The binder covered a patch on a Bacteroidales 2-amino-4-hydroxy-6-hydroxymethyldihydropteridine pyrophosphokinase, an enzyme of folate synthesis. The patch consisted of a helix, the loop leading into it and the strands alongside, and it mixed nonpolar side chains with acidic ones.

The target sequence was: MHKVLLGIGTNTDVCFNMEQAIDYLLSYFPSIKFTSTIKTEAYGENYTAPFLNSLAYFETYKSKDEVELKLKAIEKKMGRKTSHKTEGKIIIDIDLIKWDNEVLKPNDFKRDYMHELMLEVQKFVDDL

The starting design, a helical minibinder of 91 residues, was: MSKKEKVKELAELYASADRDSRLPVYREIMKIFESMSSKERVEVLLEMRELAIRLKKNNEGLSRFLRFLILFLSREEAKELAKALEEYEKQ

A model of the two together, with the target as the first chain:
């Protein structure tokens, strides 16, 4: 059984898109737990609006490839297009950050908000 | 019709609408909410919370929306909301 950490972010219709992402993820991954959602400053020079960010943790027997395909399918269903990035819009990003002990997105852990949210993730693991 | 009353009606529509039709309703709520005074924002959030409690079938989506919307309140607005919730529940 694999331990999975996701990063979730949006800077467009943020309350709506965060709610939709949570709903989709709950339907596909029943054991999923979400951290508090926080507002963060725009990241990068191309982004002009603040983000909502959350982390999610779940365990699965699915392979990494199966999980990645499902995450991309959710992003596509929510209307993510490559042209949005050049416009400074992130409808939704659902990133696979960590798989078991393998850190896939090490730069994500350098963001200011990660410390607060990872404390919540640790509590999910301790309480299981 | 007041801004508060309009947002309440739109929140009812949001909670009852199919997911495919919710986005325009959400955007109208946000437009009106952003035009409101701090006092009006606190009052309408209390009304929307009461509505979410009554609408058990669809209150998860509306409840999440409310939690996220609170993140955009000023510190003073958030304190006023917390105080109002305590007083409301005592009555």
């Amino acid at each position: 059984m694999h331990k999975v950490l996701l990063g979730i972010g949006t800077n467009t219709d943020v309350c709506f898109n965060m709610e939709q992402a949570i709903d989709y993820l709950l339907s596909y991954f029943p054991s999923i737990k979400f951290t508090s959602t926080i507002k963060t400053e725009a990241y990068g020079e191309n982004y002009t609006a603040p983000f909502l960010n959350s982390l999610a943790y779940f365990e699965t027997y699915k392979s990494k490839d199966e999980v990645e395909l499902k995450l991309k399918a959710i992003e596509k269903k929510m209307g993510r297009k490559t042209s949005h990035k050049t416009e400074g819009k992130i409808i939704i990003d659902i990133d696979l950050i960590k798989w078991d002990n393998e850190v896939l997105k090490p730069n994500d852990f350098k963001r200011d908000y990660m410390h607060e949210l990872m404390l919540e993730v640790q509590k999910f693991v301790d309480d299981l | 019709m007041s801004k508060k009353e309009k947002v309440k009606e739109l929140a009812e529509l949001y909670a009852s609408a199919d997911r495919d039709s919710r986005l325009p309703v959400y955007r109208e709520i946000m437009k009106i909410f952003e035009s409101m005074s701090s006092k009006e924002r606190v009052e309408v959030l209390l009304e929307m919370r009461e509505l979410a409690i009554r609408l058990k079938k669809n209150n998860e989506g509306l409840s999440r929306f409310l939690r996220f919307l609170i993140l955009f309140l000023s510190r003073e607005e958030a304190k006023e909301l917390a105080k109002a919730l305590e007083e409301y529940e005592k009555q």

Helix 2 of the binder lay against target D13, C15, F16, Q20 and D23, while helix 4 reached from target E19 and I22 across to T37, I38, K39 and L52. Each step altered the working design, the best found up to then, and was compared with it. All structures and effects on binding were computed predictions, and none was measured.

The first step made the changes R19K and F65R. Binder R19 had hydrogen-bonded to target Q20 and formed a salt bridge with D23, and binder F65 had rested on target C15. Against the working design, predicted binding was far weaker. Neither new side chain held a steady contact, and binder R64 no longer packed against target E19 or I22. Lysine keeps arginine's charge but offers fewer hydrogen bonds, and arginine is a poor substitute for a nonpolar ring, so either change could have been costly.

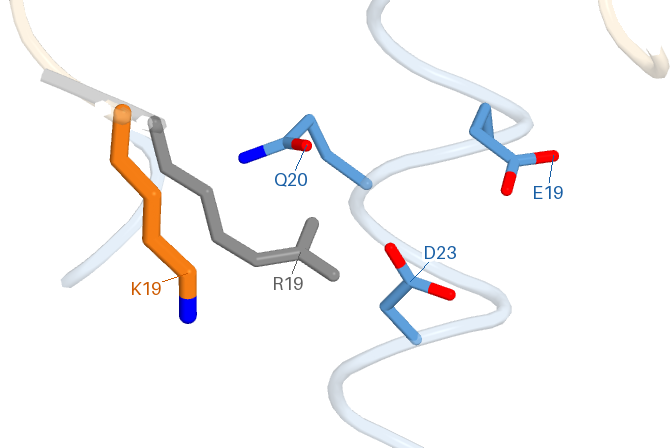
R19K near target E19, Q20 and D23, with the old side chain in gray, the new one in orange and target residues in blue. Dashes in these pictures mark polar contacts in a single prediction; the text counts only contacts that most of the models share.

Next came L45I and L46F, at helix 3 positions with no steady hold on the target. Following these changes, the binder was predicted to bind about as strongly as before. The replacements also stayed clear of the target, which probably explained the indifference, and they were not kept.

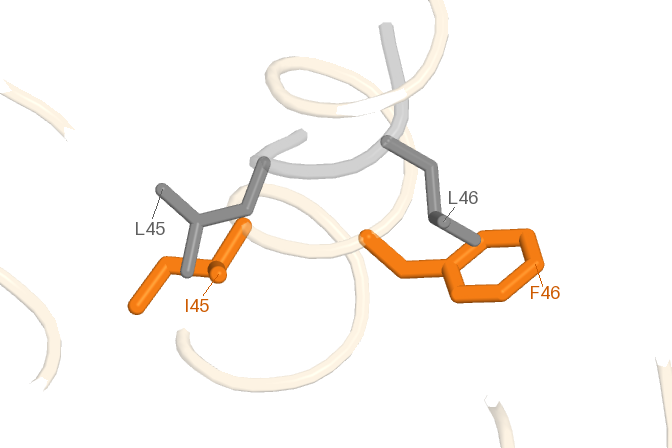
L45I and L46F, with no target residue close enough to be drawn.

G61A and L71Y both fell in helix 4, where G61 had grazed target E19 and L71 had packed against T37 and I38. The pair appeared detrimental to predicted binding. Alanine still only grazed E19, while tyrosine hydrogen-bonded to the backbone of T37 and traded I38 for L52. A bulky, polar-tipped ring may have suited the strands less well than leucine.

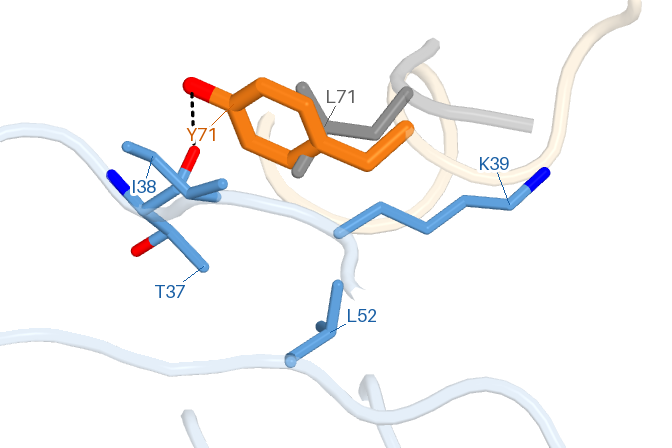
L71Y with target T37, I38, K39 and L52.

R27L and F65S replaced the binder's salt-bridge partner for target D13 and its ring over target C15. Together they severely compromised predicted affinity, and the binder could no longer be placed reliably on the target. Leucine cannot pair with a carboxylate and serine offers little nonpolar surface, so two anchors were plausibly lost at once.

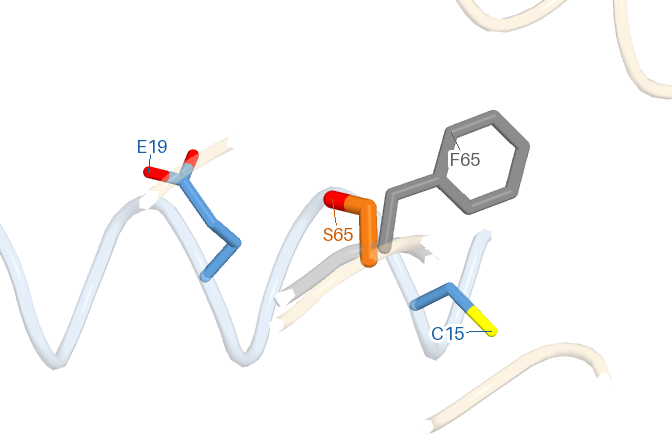
F65S with target C15 and E19.

G61T and F68I altered the glycine near target E19 and a ring that had spread over target C15, M18, E19, I22, T37 and L52. With these installed, the design was expected to be an inferior binder. Threonine hydrogen-bonded to E19, but isoleucine reached only C15, M18 and L52, and binder R22 took over the salt bridge to target D23 from R19. Isoleucine branches close to the backbone and may have fitted this broad site poorly.

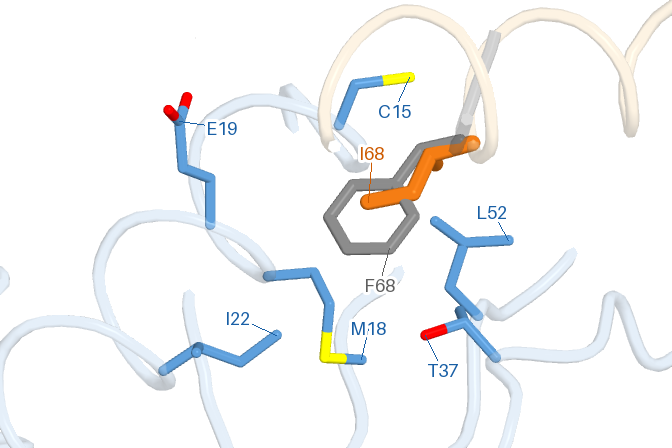
F68I with target C15, M18, E19, I22, T37 and L52.

Y14F and R64K followed. Binder Y14, in helix 1, had brushed target F16 and E19, while R64 had packed on I22 and formed a salt bridge with E19. Relative to the working design, computed binding was weaker. Phenylalanine brushed only F16, and lysine left I22 and moved its salt bridge to D23. Losing the hydroxyl or the guanidinium group may have left fewer ways to engage the acidic helix.

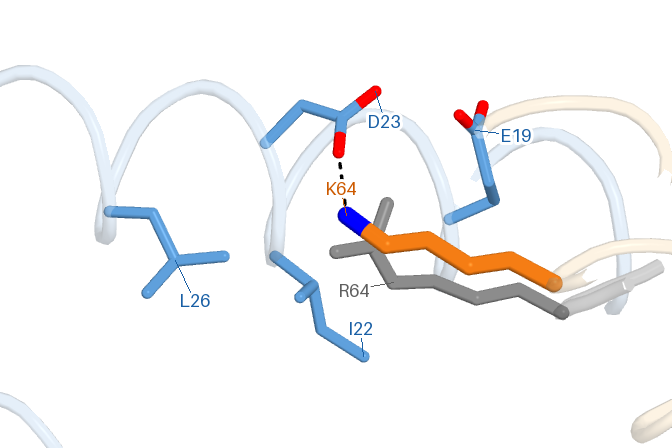
R64K with target E19, I22, D23 and L26.

Y14K and L71V revisited the tyrosine beside target F16 and E19 and the leucine on T37 and I38. Afterwards the binder was predicted to bind more weakly. Lysine formed a salt bridge with E19 and valine settled on I38, K39 and L52, but binder R19 lost its bridge to target D23 and binder Y26 slipped off target D13. The new ion pair apparently did not repay the rearrangement.

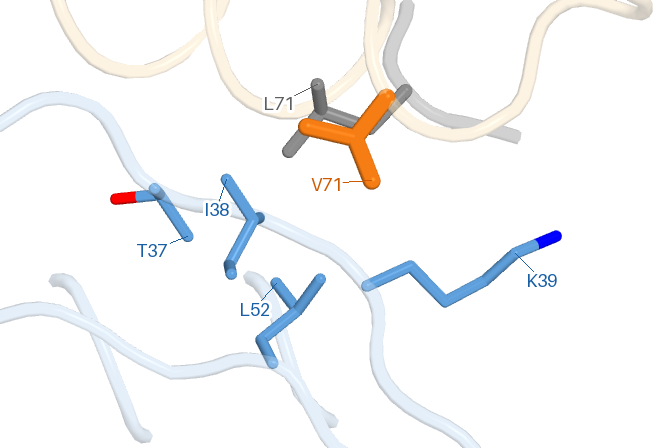
L71V with target T37, I38, K39 and L52.

R27Y and L71E changed opposite sides of the interface, the arginine paired with target D13 and the leucine against T37 and I38. They appeared highly detrimental to computed binding. Tyrosine hydrogen-bonded to D13 without matching its charge, and glutamate scarcely reached T37 and K39. New polar contacts arose elsewhere, but probably could not make up for the lost salt bridge and nonpolar packing.

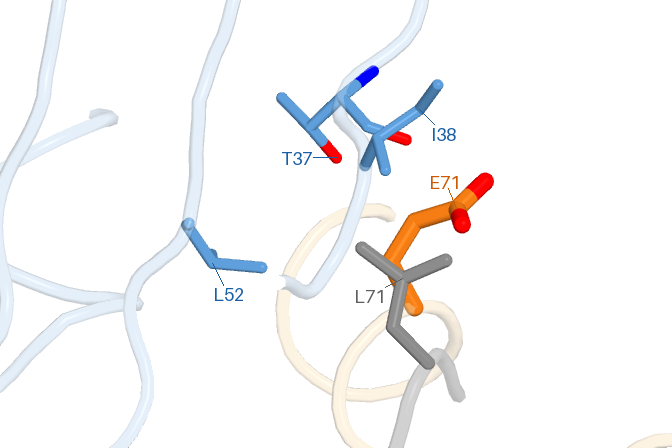
L71E with target T37, I38 and L52.

Y14D and G61S replaced binder residues that had both lain just within reach of target E19. These changes reduced predicted affinity. Serine hydrogen-bonded to E19, whereas aspartate made no steady contact and may have been repelled by the same glutamate. As with threonine, a hydrogen bond from position 61 was not enough to bring a gain.

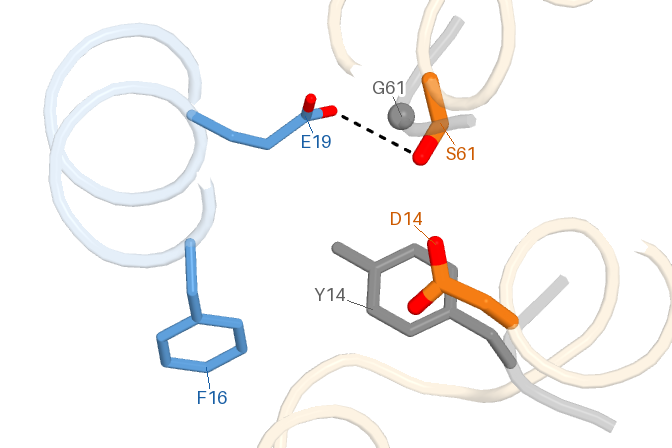
G61S and Y14D with target F16 and E19.

F68L and L71I altered the ring centered over target C15 and M18 and the neighboring leucine on T37 and I38. With both in place, the design was expected to be a roughly equivalent binder, and it was not adopted. Leucine retained C15, M18, E19 and T37, while isoleucine packed on T37 and picked up L52, which position 68 had given up. An aromatic ring therefore seemed dispensable at 68.

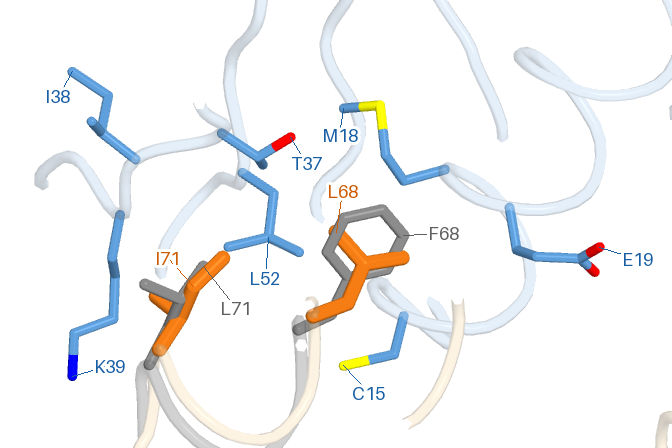
F68L and L71I with target C15, M18, E19, T37, I38, K39 and L52.

G61R and F65N replaced the glycine by target E19 and the phenylalanine on C15. Predicted binding was weaker than in the working design. Arginine found no steady partner and asparagine merely skimmed E19, while binder R19 and R64 lost their salt bridges. Uncovering C15 may have unsettled the surrounding contacts.

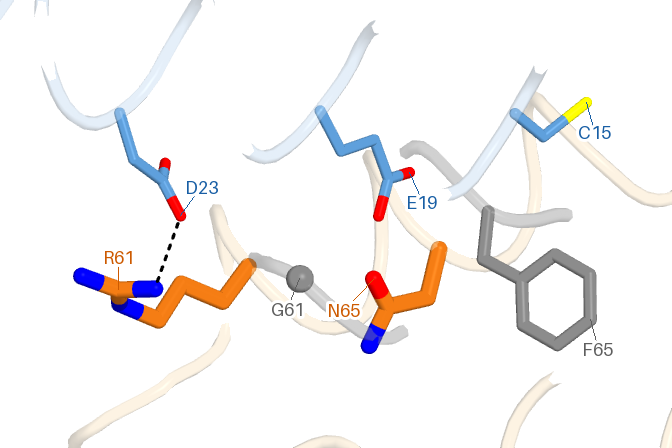
F65N and G61R with target C15, E19 and D23.

Y14I and L23H came next, removing the tyrosine at the edge of target F16 and a helix 2 leucine that had packed on D13 and F16. The resulting binder was predicted to bind far more weakly, and no dependable bound arrangement emerged. Polar histidine may have been a poor cover for F16, although its effect could not be separated from the loss of Y14.

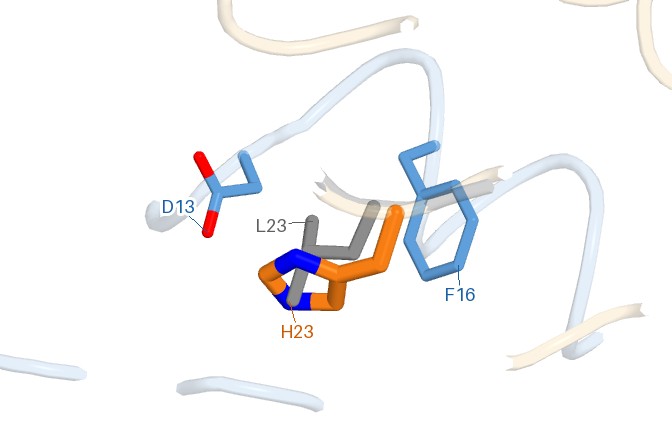
L23H laid onto the earlier design's pose, with target D13 and F16.

L23M and F72R changed that same leucine on target D13 and F16, along with a helix 4 ring that had touched target V14, K39 and L52. The combination appeared unfavorable to predicted binding. Methionine kept only F16, arginine lay on V14 and C15, and binder Y26 lost its packing on C15. A positive charge on this nonpolar spot, near target K39, was a plausible liability.

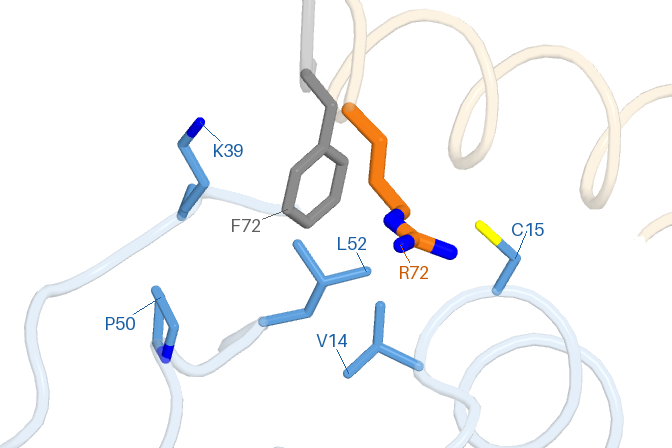
F72R with target V14, C15, K39, P50 and L52.

Y26W and L71H replaced the helix 2 tyrosine on target D13, C15 and F16 and the leucine on T37 and I38. The changes lowered computed affinity. Tryptophan kept the same partners, while histidine hydrogen-bonded to the T37 backbone and packed only on L52. As with tyrosine at 71, that hydrogen bond seemed a poor exchange for aliphatic packing, though tryptophan's bulk might also have counted.

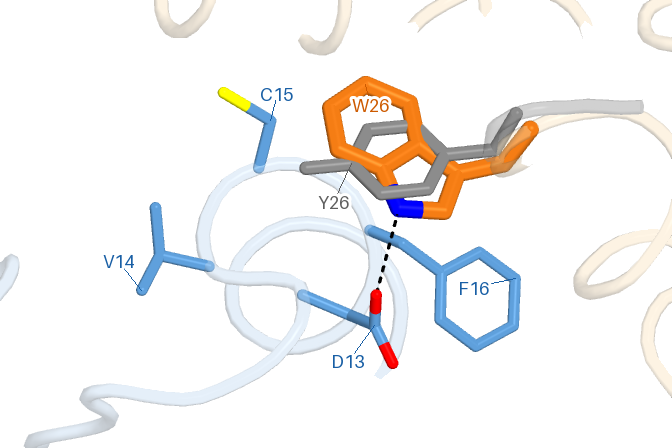
Y26W with target D13, V14, C15 and F16.

R41K and F72L involved a helix 3 arginine without steady target contact and the ring on target V14, K39 and L52. With these installed, the design was expected to be a superior binder, and it became the working design. Lysine stayed off the target, while leucine packed on V14 and C15. Binder L71 gained target L52, and binder Y14 and R22 formed polar contacts with target E19. Leucine occupied the spot that arginine had taken but brought no charge, making F72L the likelier contributor, though it was never tested alone.

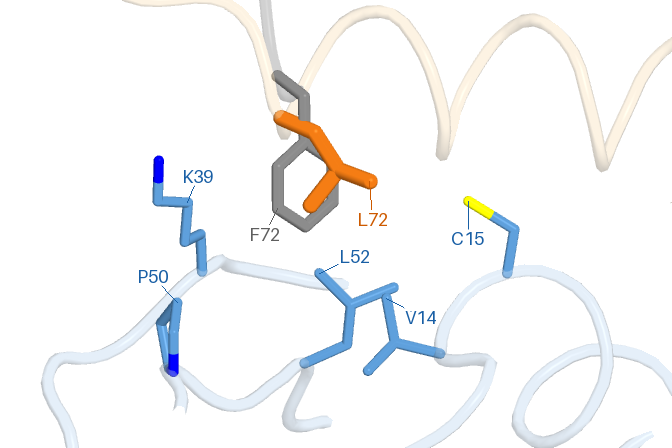
F72L with target V14, C15, K39, P50 and L52.

On this background, L69I and L71R changed one leucine that grazed target C15 and another that now packed on T37 and L52. Compared with the working design, predicted binding was much weaker. Isoleucine still only grazed C15. Arginine hydrogen-bonded to the T37 backbone but left L52, and binder R22 lost its bridge to target E19. Once again, a polar side chain at 71 seemed ill suited to the strands.

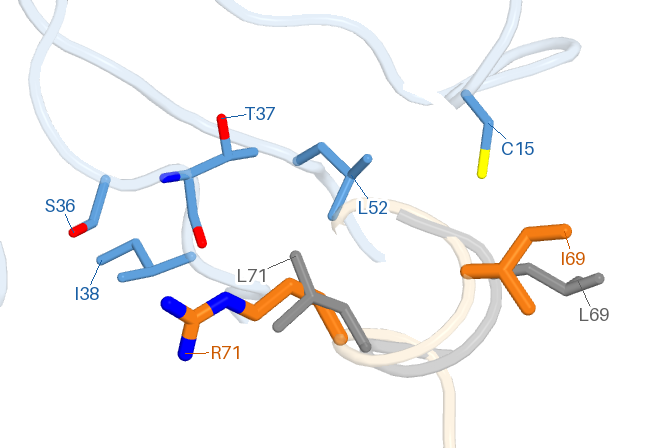
L71R and L69I with target C15, S36, T37, I38 and L52.

G61I and F68L altered the glycine near target E19 and the ring on C15, M18, E19, T37 and L52. Following these changes, the binder was predicted to bind more strongly, and both were carried forward. Leucine kept its hold on all but L52, isoleucine hardly touched E19, and binder R22 and R64 gave up contacts with target E19 and I22, respectively. The contacts did not explain the gain. Replacing glycine may have steadied helix 4, although other replacements at 61, each with a different partner change, had not helped.

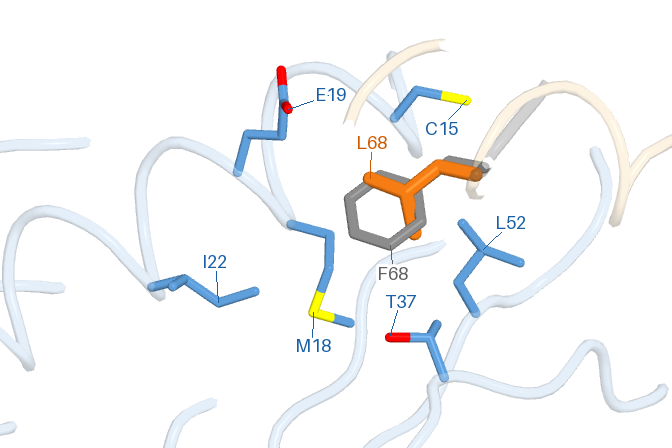
F68L with target C15, M18, E19, I22, T37 and L52.

E47A and F65R replaced a helix 3 glutamate with no steady target contact and the phenylalanine on target C15, whose backbone now hydrogen-bonded to E19. The pair appeared strongly detrimental to predicted binding and was discarded. Alanine made no contact. Arginine kept the backbone bond and added a salt bridge to E19, but it left C15, and binder Y26 lost its hydrogen bond to the backbone of target V14. Every replacement of F65 had accompanied a loss, suggesting that nonpolar cover for C15 was worth more than another ion pair.

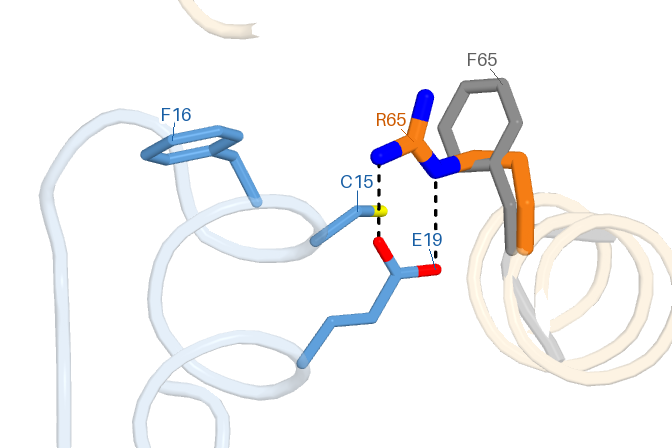
F65R with target C15, F16 and E19.

The best design overall carried R41K, G61I, F68L and F72L. It had a confidently modelled interface and was predicted to bind far better than the starting design.

Its sequence was: MSKKEKVKELAELYASADRDSRLPVYREIMKIFESMSSKEKVEVLLEMRELAIRLKKNNEILSRFLRLLILLLSREEAKELAKALEEYEKQ

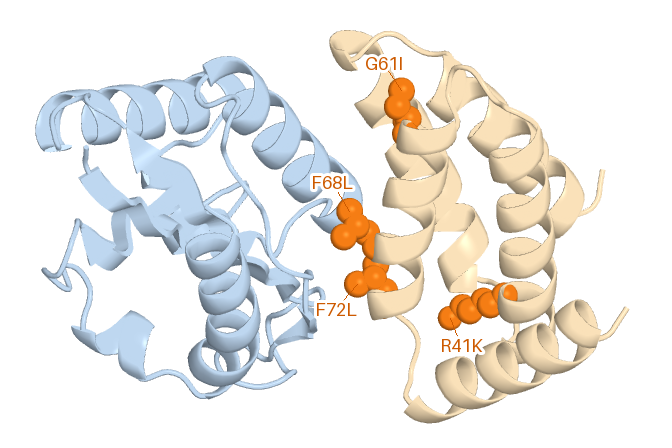
The final complex, with the target in pale blue, the binder in pale orange and side chains that differ from the start as orange spheres.

The predictions favored a nonpolar center around target V14, C15 and M18, covered by binder F65 and by leucines at 68 and 72, with leucine or perhaps isoleucine at 71 against target T37 and L52. On helix 2, they favored keeping L23 on target F16 and Y26 across D13, C15 and F16, where it also hydrogen-bonded to the target backbone. Around this center, the preferred design offered polar partners to the target's acids, with R27 for D13, R64 for D23 and Y14 for E19, while R19 rested on Q20.

Because changes came in pairs, these preferences remained inferences. The predictions weighed against polar or charged side chains at binder positions 65, 71 and 72, even when they added a hydrogen bond or salt bridge, and against giving up Y14 or the arginines at 19, 27 and 64. What this target seemed to want was close nonpolar packing from C15 across to the strands, with charge pairing kept to the rim.